An arginine projects from a β-strand of the Tomato pseudo-curly top virus capsid protein, and the first helix of a 76-residue minibinder lies against it.

Target: MPYKRKLTSYFPQSKRFRGAKSGMAVVKTSASRRLYKKGKRKPDRIKTYTYAFSSICTDKGTIVYMNSWSLGLGPQQRSSDIEILKSMYIRLTVALSENAASQVKTYVVKWALIVDQVPGETLVGVADVYKTCPSPYPYVQCAYIADDNHSRFQVLRSGFLSLSGNGLAVGSSTRTGCPAMKNMASINKFCKNLNVRCVYDADSATGDIASIKRGAVYLVIWPDVEIRYGFSCTMYHRNGNA

Starting binder: HRKLSKKEIDALQNMLLAYFMYVDAGENDEGAKFFMSADSREYIPKYIKEVFGLSDDTELTKEILVDLMQRAHNHQ

Co-folded model of the target and the binder:
Amino acid sequence: MPYKRKLTSYFPQSKRFRGAKSGMAVVKTSASRRLYKKGKRKPDRIKTYTYAFSSICTDKGTIVYMNSWSLGLGPQQRSSDIEILKSMYIRLTVALSENAASQVKTYVVKWALIVDQVPGETLVGVADVYKTCPSPYPYVQCAYIADDNHSRFQVLRSGFLSLSGNGLAVGSSTRTGCPAMKNMASINKFCKNLNVRCVYDADSATGDIASIKRGAVYLVIWPDVEIRYGFSCTMYHRNGNA
Amino acid sequence: HRKLSKKEIDALQNMLLAYFMYVDAGENDEGAKFFMSADSREYIPKYIKEVFGLSDDTELTKEILVDLMQRAHNHQ
Repeated sequence: MPYKRKLTSYFPQSKRFRGAKSGMAVVKTSASRRLYKKGKRKPDRIKTYTYAFSSICTDKGTIVYMNSWSLGLGPQQRSSDIEILKSMYIRLTVALSENAASQVKTYVVKWALIVDQVPGETLVGVADVYKTCPSPYPYVQCAYIADDNHSRFQVLRSGFLSLSGNGLAVGSSTRTGCPAMKNMASINKFCKNLNVRCVYDADSATGDIASIKRGAVYLVIWPDVEIRYGFSCTMYHRNGNA
Repeated sequence: HRKLSKKEIDALQNMLLAYFMYVDAGENDEGAKFFMSADSREYIPKYIKEVFGLSDDTELTKEILVDLMQRAHNHQ
């Protein structure tokens, strides 16, 4: 006997939970305002997609597939098989493990936002995108996209975060036990003017990696030590067929 | 108009992500200390609930926190 779910969703997919109750303002984006009054079509189909994820990342790195947008009429769904990614907010927080934080050592985390113009059936790994200098210098800082991959992988944004341990246990209550060390680091970035053309298989309503044919967007996270990370993003996109 | 400044919205988004990471790691994970001090574990969910007008007994699941991240961007 299936259970009938009686509750109305208190957290709709796209919008406000409670209208104006908590003093939250209804915000209309500039993309939704009146540009069409000047003889151009209004871009009234700007959609948003919010996603968050956290996990542990080894020194092998990880790839996060960002634009997994299923087709539909919902607020977080793409409206066509061709979408233009306009902009996004991205937040990335990285944190040392207890073991790494207890060492007197400096660590590096590479991050990158990239586009794959020829995505395959499965998600690539970091080693499929980046190469390092030959031994003895296989460092994350030396990572590069090989020449034969430059047409496939395009870097939109990239950078490094540095972290350091100071030899104290994390969470120590001594006066010197609150880390003055940098055991956490963050990126808070608004990426505008991305204009990535994302093409999905017209025969598929999913947004998974097997269904995207062009313009797959990846977040690369690549530390030189095991870390925990969390990221969140809000992507802004529109129908590319208009 | 709006109640939160751009800096306050930025801080709210950082709190939402930190609490998301805490919930994802679970209460018994020693790694969760990196995201949430004991004081923050008490303060942050209360502040989130106040800002969004949620009842005190609302459980802040990962799914709910992602929806709140989207709503916070719409605050400007």

Every structure and outcome here reflects a computer model's view of the interface, not an experiment. Each round makes replacements in the parent, the best design so far. Residues belong to the binder unless introduced as the target's.

## Round 1

Gln13 in helix 1 rests against target Arg91; Arg71 in helix 3 has no steady contact. What is the expected binding outcome of Q13Y with R71W?

Prediction: Probably greatly diminished binding. No reliable binding position emerges, so contacts cannot show which replacement is responsible.

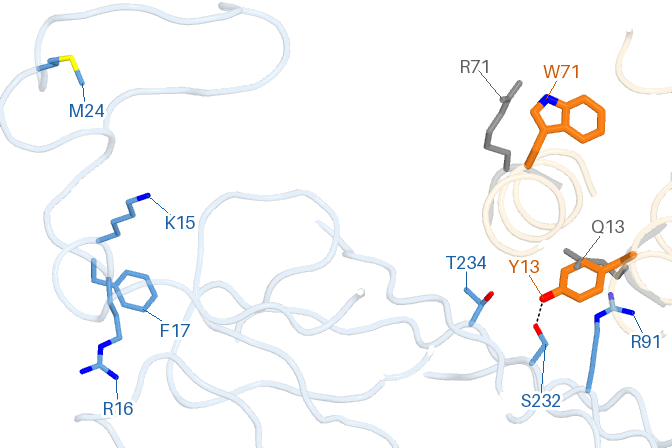
Q13Y and R71W, with old side chains gray, new ones orange, and target residues, including Arg16 and Arg91, blue. Dashes in these pictures mark polar contacts in a single prediction; the text counts only contacts that most of the models share.

## Round 2

In helix 1, Asp10 forms a salt bridge with target Arg91, and Phe20 covers target Ala52, Phe53 and Ser54. Gly53 (loop) and His75 (helix 3) lack partners. How do D10N, F20L, G53Y and H75L change affinity?

Prediction: They probably leave it unchanged, and the parent stays. The binder shifts, Asn10 hydrogen-bonds to target Arg91 and Asn188, and Leu20 still reaches target Ala52 and Phe53, perhaps preserving enough of both interactions.

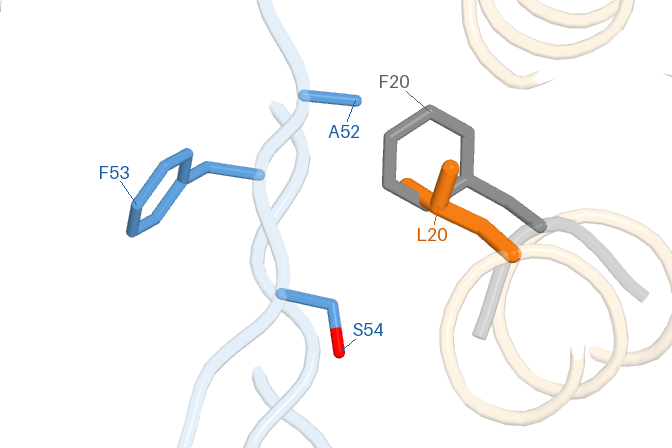
F20L beside target Ala52, Phe53 and Ser54.

## Round 3

Leu17, one helical turn from Phe20, nestles against target Arg91, Gly230 and Phe231. Would the binder bind better or worse after L17Q and F20Y?

Prediction: Far worse, apparently. No convincing complex forms. Burying a polar amide in place of leucine may be costly, though neither replacement is tested alone.

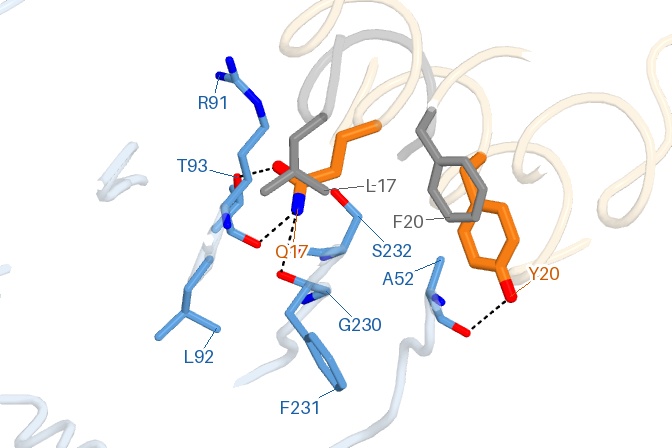
L17Q and F20Y with target Ala52, Arg91 and Phe231.

## Round 4

Ala18 in helix 1 has no regular partner, while loop residue Lys33 pairs with target Glu98. With A18L and K33Y, is binding tightened or loosened?

Prediction: Tightened, by the look of it, and both join the parent. Tyr33 lies against target Ile56 and Ser97 and hydrogen-bonds to target Glu226; Leu18 only grazes target Met184. The binder shifts, bringing Met21, Asp24 and Glu30 to target Arg228. Tyrosine's ring and hydroxyl plausibly suit this partly polar patch, but credit cannot be divided.

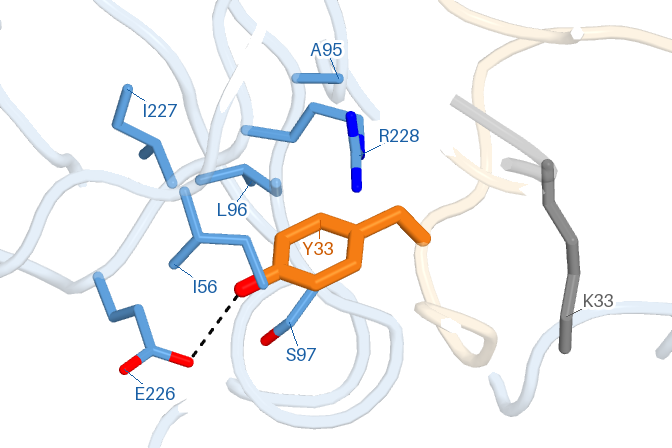
K33Y near target Ile56, Ser97 and Glu226, with the old binder overlaid on the new pose.

## Round 5

Loop residue Gly31 makes no lasting contact. What binding outcome is expected from G31Y?

Prediction: Probably unchanged binding, so it is not kept. Tyr31 reaches target Ile56, Glu226 and their neighbors, but the binder moves and Asn14 loses its hydrogen bond to target Asn188. Gains and losses may cancel.

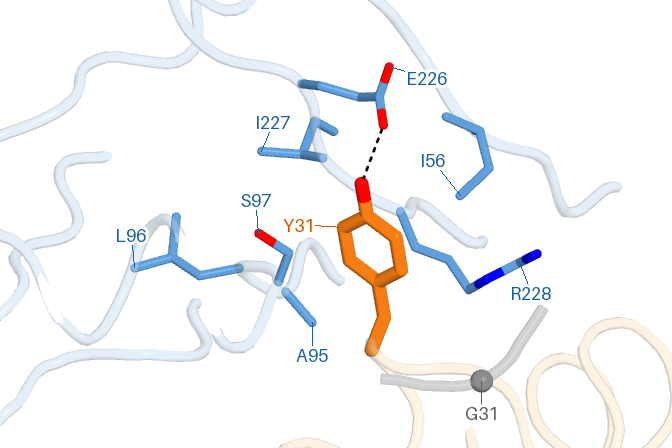
G31Y near target Ile56, Glu226 and Arg228, with the old binder superimposed on the new pose.

## Round 6

In the same loop, Asp29 has no steady partner, and Ala32 shares a backbone hydrogen bond with target Glu98. How do D29M and A32Y change affinity?

Prediction: They probably lower it. Met29 stays free, while Tyr32 reaches target Ile56 and Glu226. The binder shifts and Met21 and Asp24 lose target Arg228, which may outweigh the new packing.

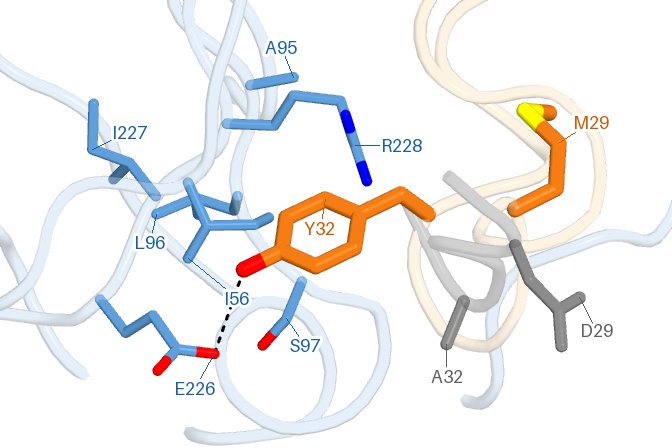
A32Y and D29M with target Ile56, Glu226 and Arg228.

## Round 7

Would the binder bind better or worse after A32G, which removes the methyl group beside that backbone bond?

Prediction: Neither, it should be similar, and the parent stands. Gly32 keeps the bond to target Glu98, suggesting that the methyl is dispensable.

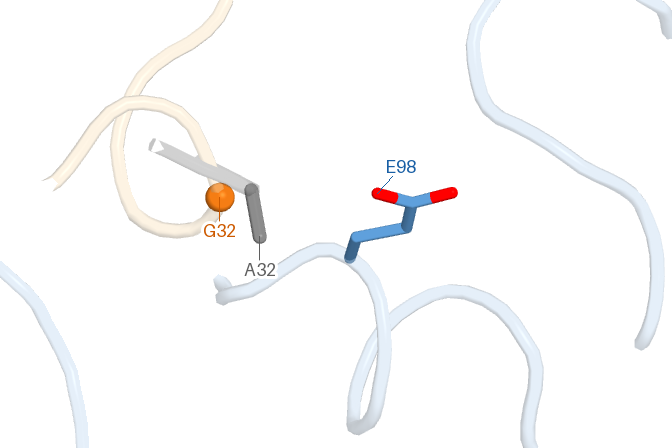
A32G beside target Glu98.

## Round 8

With A32L, which enlarges the same backbone-bonded residue, is binding tightened or loosened?

Prediction: Loosened, by the look of it. Leu32 gives up the backbone bond and touches target Arg228, which Met21 and Glu30 no longer pack against. Bulk here seems to disturb the loop's fit.

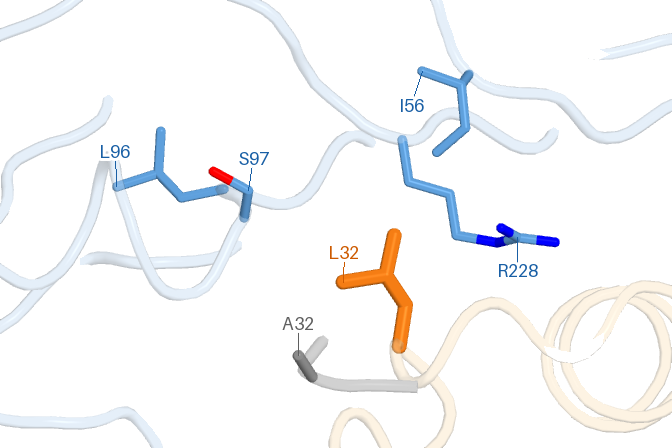
A32L near target Ser97 and Arg228, with the old binder overlaid on the new pose.

## Round 9

Phe20 covers the target's Ala52 to Ser54 strand, and Ala32 bonds to target Glu98. Gly26 (helix 1) and Gly31 lack partners. What is the expected outcome of F20Y, G26V, G31Y and A32G?

Prediction: Probably improved binding; all four are carried forward. Tyr20 retains the ring packing and adds hydrogen bonds to target Thr8 and the target's Ala52 backbone. Gly32 keeps its bond, while Val26 and Tyr31 make no steady contact. The added hydroxyl is a plausible cause, though not an isolated one.

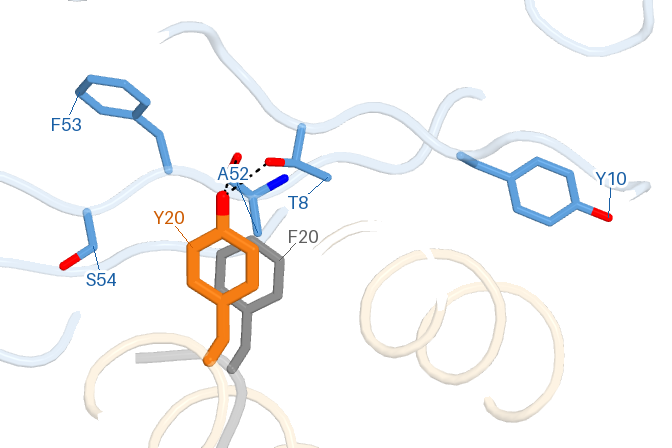
F20Y with target Thr8, Ala52, Phe53 and Ser54.

## Round 10

Gln70 in helix 3 touches target Tyr10 and hydrogen-bonds to target Thr48 and Thr50. How does Q70E change affinity?

Prediction: It probably leaves it unchanged and is set aside. In a shifted complex, Glu70 still meets target Thr50 and bonds to target Gln76 instead, apparently an even trade.

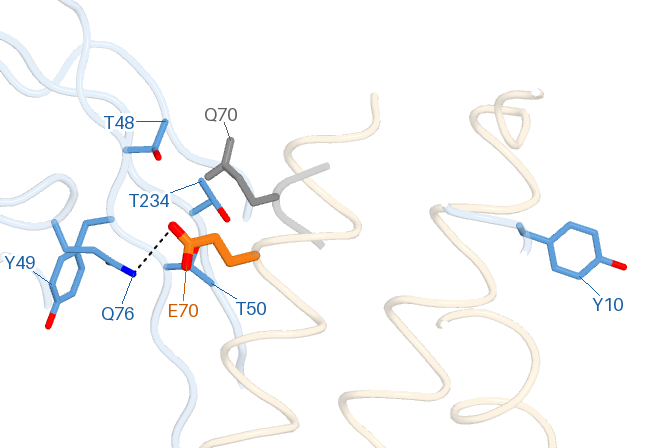
Q70E among target Thr48, Thr50 and Gln76.

## Round 11

Neither Lys49 in helix 2 nor Ile64 in helix 3 engages the target consistently. Would binding be better or worse after K49R and I64F?

Prediction: Neither, so the parent stays. The new side chains also lack steady contacts, which likely explains the similarity.

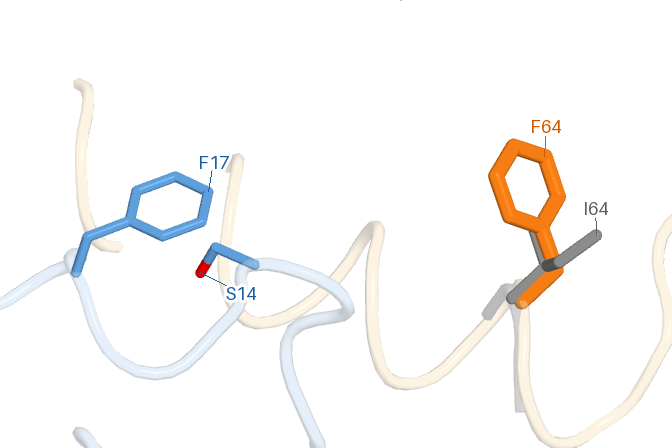
I64F with target Ser14 and Phe17.

## Round 12

Tyr33 lies against target Ile56, Ser97 and Glu226, hydrogen-bonding to the last. With Y33H, is binding tightened or loosened?

Prediction: Loosened, it seems. His33 keeps the same partners, so these alone do not explain the loss. Its shorter reach may drive the accompanying shift, which breaks hydrogen bonds elsewhere.

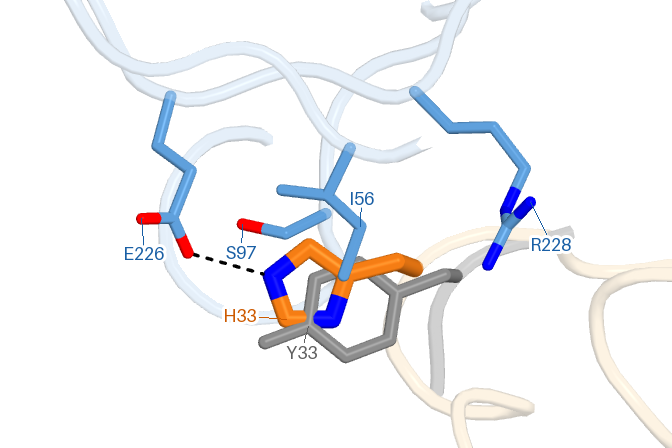
Y33H beside target Ile56, Ser97 and Glu226.

## Round 13

Leu18 brushes target Thr93 and Met184, and loop residue Phe34 contacts target Ala95, Met184 and Arg228. What is the expected outcome of L18H with F34Q?

Prediction: Probably unchanged binding; neither is kept. His18 hydrogen-bonds to target Thr93, while Gln34 only skims target Glu98. Either the new bond compensates or the phenyl ring contributes little.

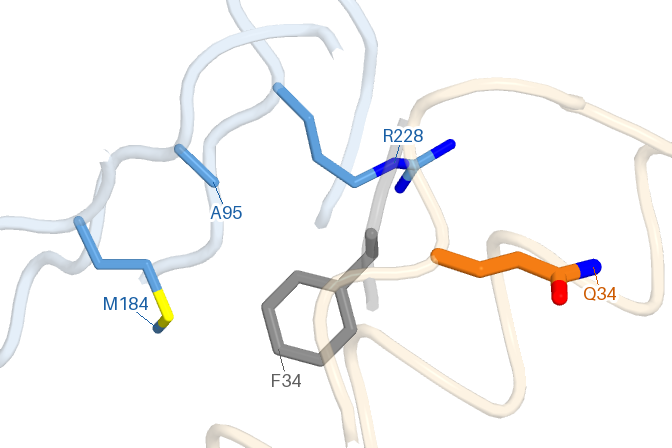
F34Q near target Ala95, Met184 and Arg228.

## Round 14

Loop residue Phe35 leans on target Val170 and Gly171, while Ile64 has no partner. How do F35P and I64Y change affinity?

Prediction: They probably leave it as it is, and the parent stands. Pro35 grazes target Met184 and Arg228, and Tyr64 stays free, suggesting that the Phe35 ring is not essential.

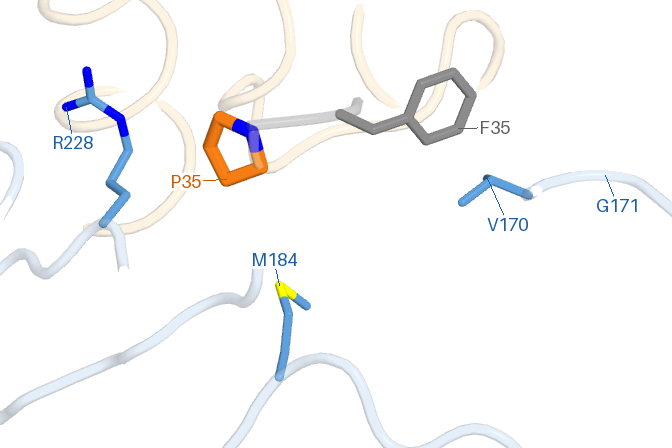
F35P with target Val170, Gly171, Met184 and Arg228.

## Round 15

Leu17 and Met21 in helix 1 cover target Arg91, Thr93 and Arg228 through Phe231. In helix 3, Asp67 touches target Tyr10 and Gln70 bonds to target Thr48 and Thr50. Would binding be better or worse after L17S, M21V, D67Y and Q70H?

Prediction: Much worse, apparently, with no dependable docked arrangement. Shortening two central side chains may hollow out the interface, but any of the four replacements could contribute.

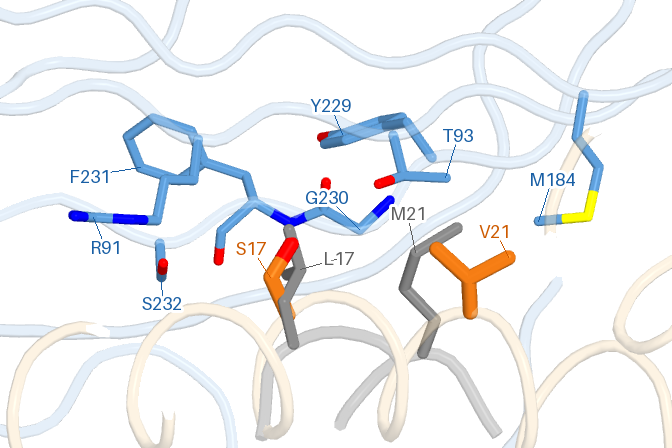
L17S and M21V with target Arg91, Thr93 and Gly230.

## Round 16

Leu17 still meets target Arg91, Gly230 and Phe231, and Asp67 meets target Tyr10. With L17M and D67Y, is binding tightened or loosened?

Prediction: Greatly loosened, by the look of it. Met17 trades target Arg91 for target Ser232, and Tyr67 hydrogen-bonds to target Arg18. Branched leucine may fit better than flexible methionine, although D67Y, shared with the previous round, is also suspect.

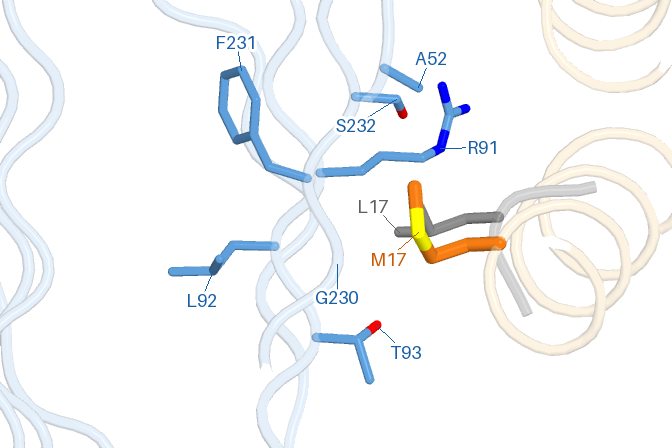
L17M among target Arg91, Gly230, Phe231 and Ser232.

## Round 17

Asn14 in helix 1 hydrogen-bonds to target Arg91 and Asn188. What is the expected binding outcome of N14D?

Prediction: Probably improved binding, and it enters the parent. Asp14 forms a salt bridge with target Arg91, while Asp10 picks up target Asn188. Adding negative charge with almost no change in shape likely suits the arginine.

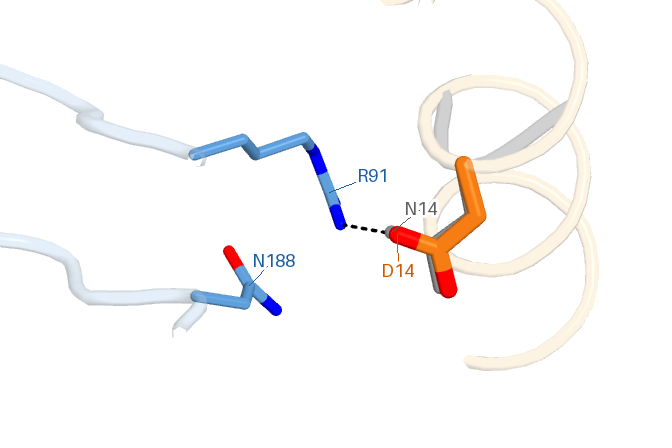
N14D beside target Arg91 and Asn188.

## Round 18

Leu18 lightly touches target Thr93 and Met184, Gly32 bonds to target Glu98, Ser40 in helix 2 lacks a partner, and Asp67 brushes target Arg16. How do L18S, G32A, S40P and D67E change affinity?

Prediction: They probably lower it. Ala32 keeps the backbone bond and Glu67 reaches target Tyr10 and Pro12, but Ser18 and Pro40 make no steady contact and His73 loses target Thr234. Lost packing or proline strain in the helix could be responsible.

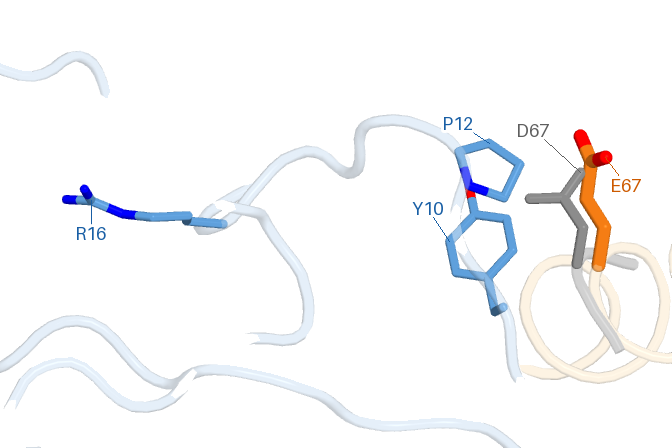
D67E near target Tyr10, Pro12 and Arg16.

## What the target wants

The best design comes from round 17. It carries N14D, A18L, F20Y, G26V, G31Y, A32G and K33Y, and is predicted to bind far better than the starting binder.

Final binder: HRKLSKKEIDALQDMLLLYYMYVDAVENDEYGYFFMSADSREYIPKYIKEVFGLSDDTELTKEILVDLMQRAHNHQ

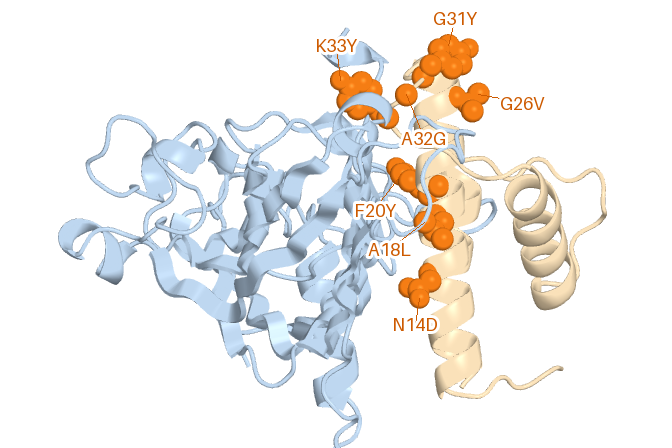
The final complex, with the target pale blue, the binder pale orange and side chains that differ from the start as orange spheres.

The predictions favor a first helix that offers Asp10 and Asp14 to target Arg91 and lays nonpolar Leu17 and Met21 around target Gly230. Tyrosine at 20 appears useful for both covering the target's Ala52 strand and bonding to its backbone. Acidic Asp24 and Glu30 pair with target Arg228, while Val66, Met69, Gln70 and His73 extend the interface across the sheet.

In the loop, the predictions favor tyrosine over histidine at 33, facing target Ile56 and Glu226, and glycine or alanine at 32, bonded to the backbone of target Glu98. Positions 34, 35 and 70 seem more forgiving. They argue against bulk at 32, against Q13Y with R71W, and against replacing Leu17: every design without it is predicted to bind far worse, though each carries other replacements too.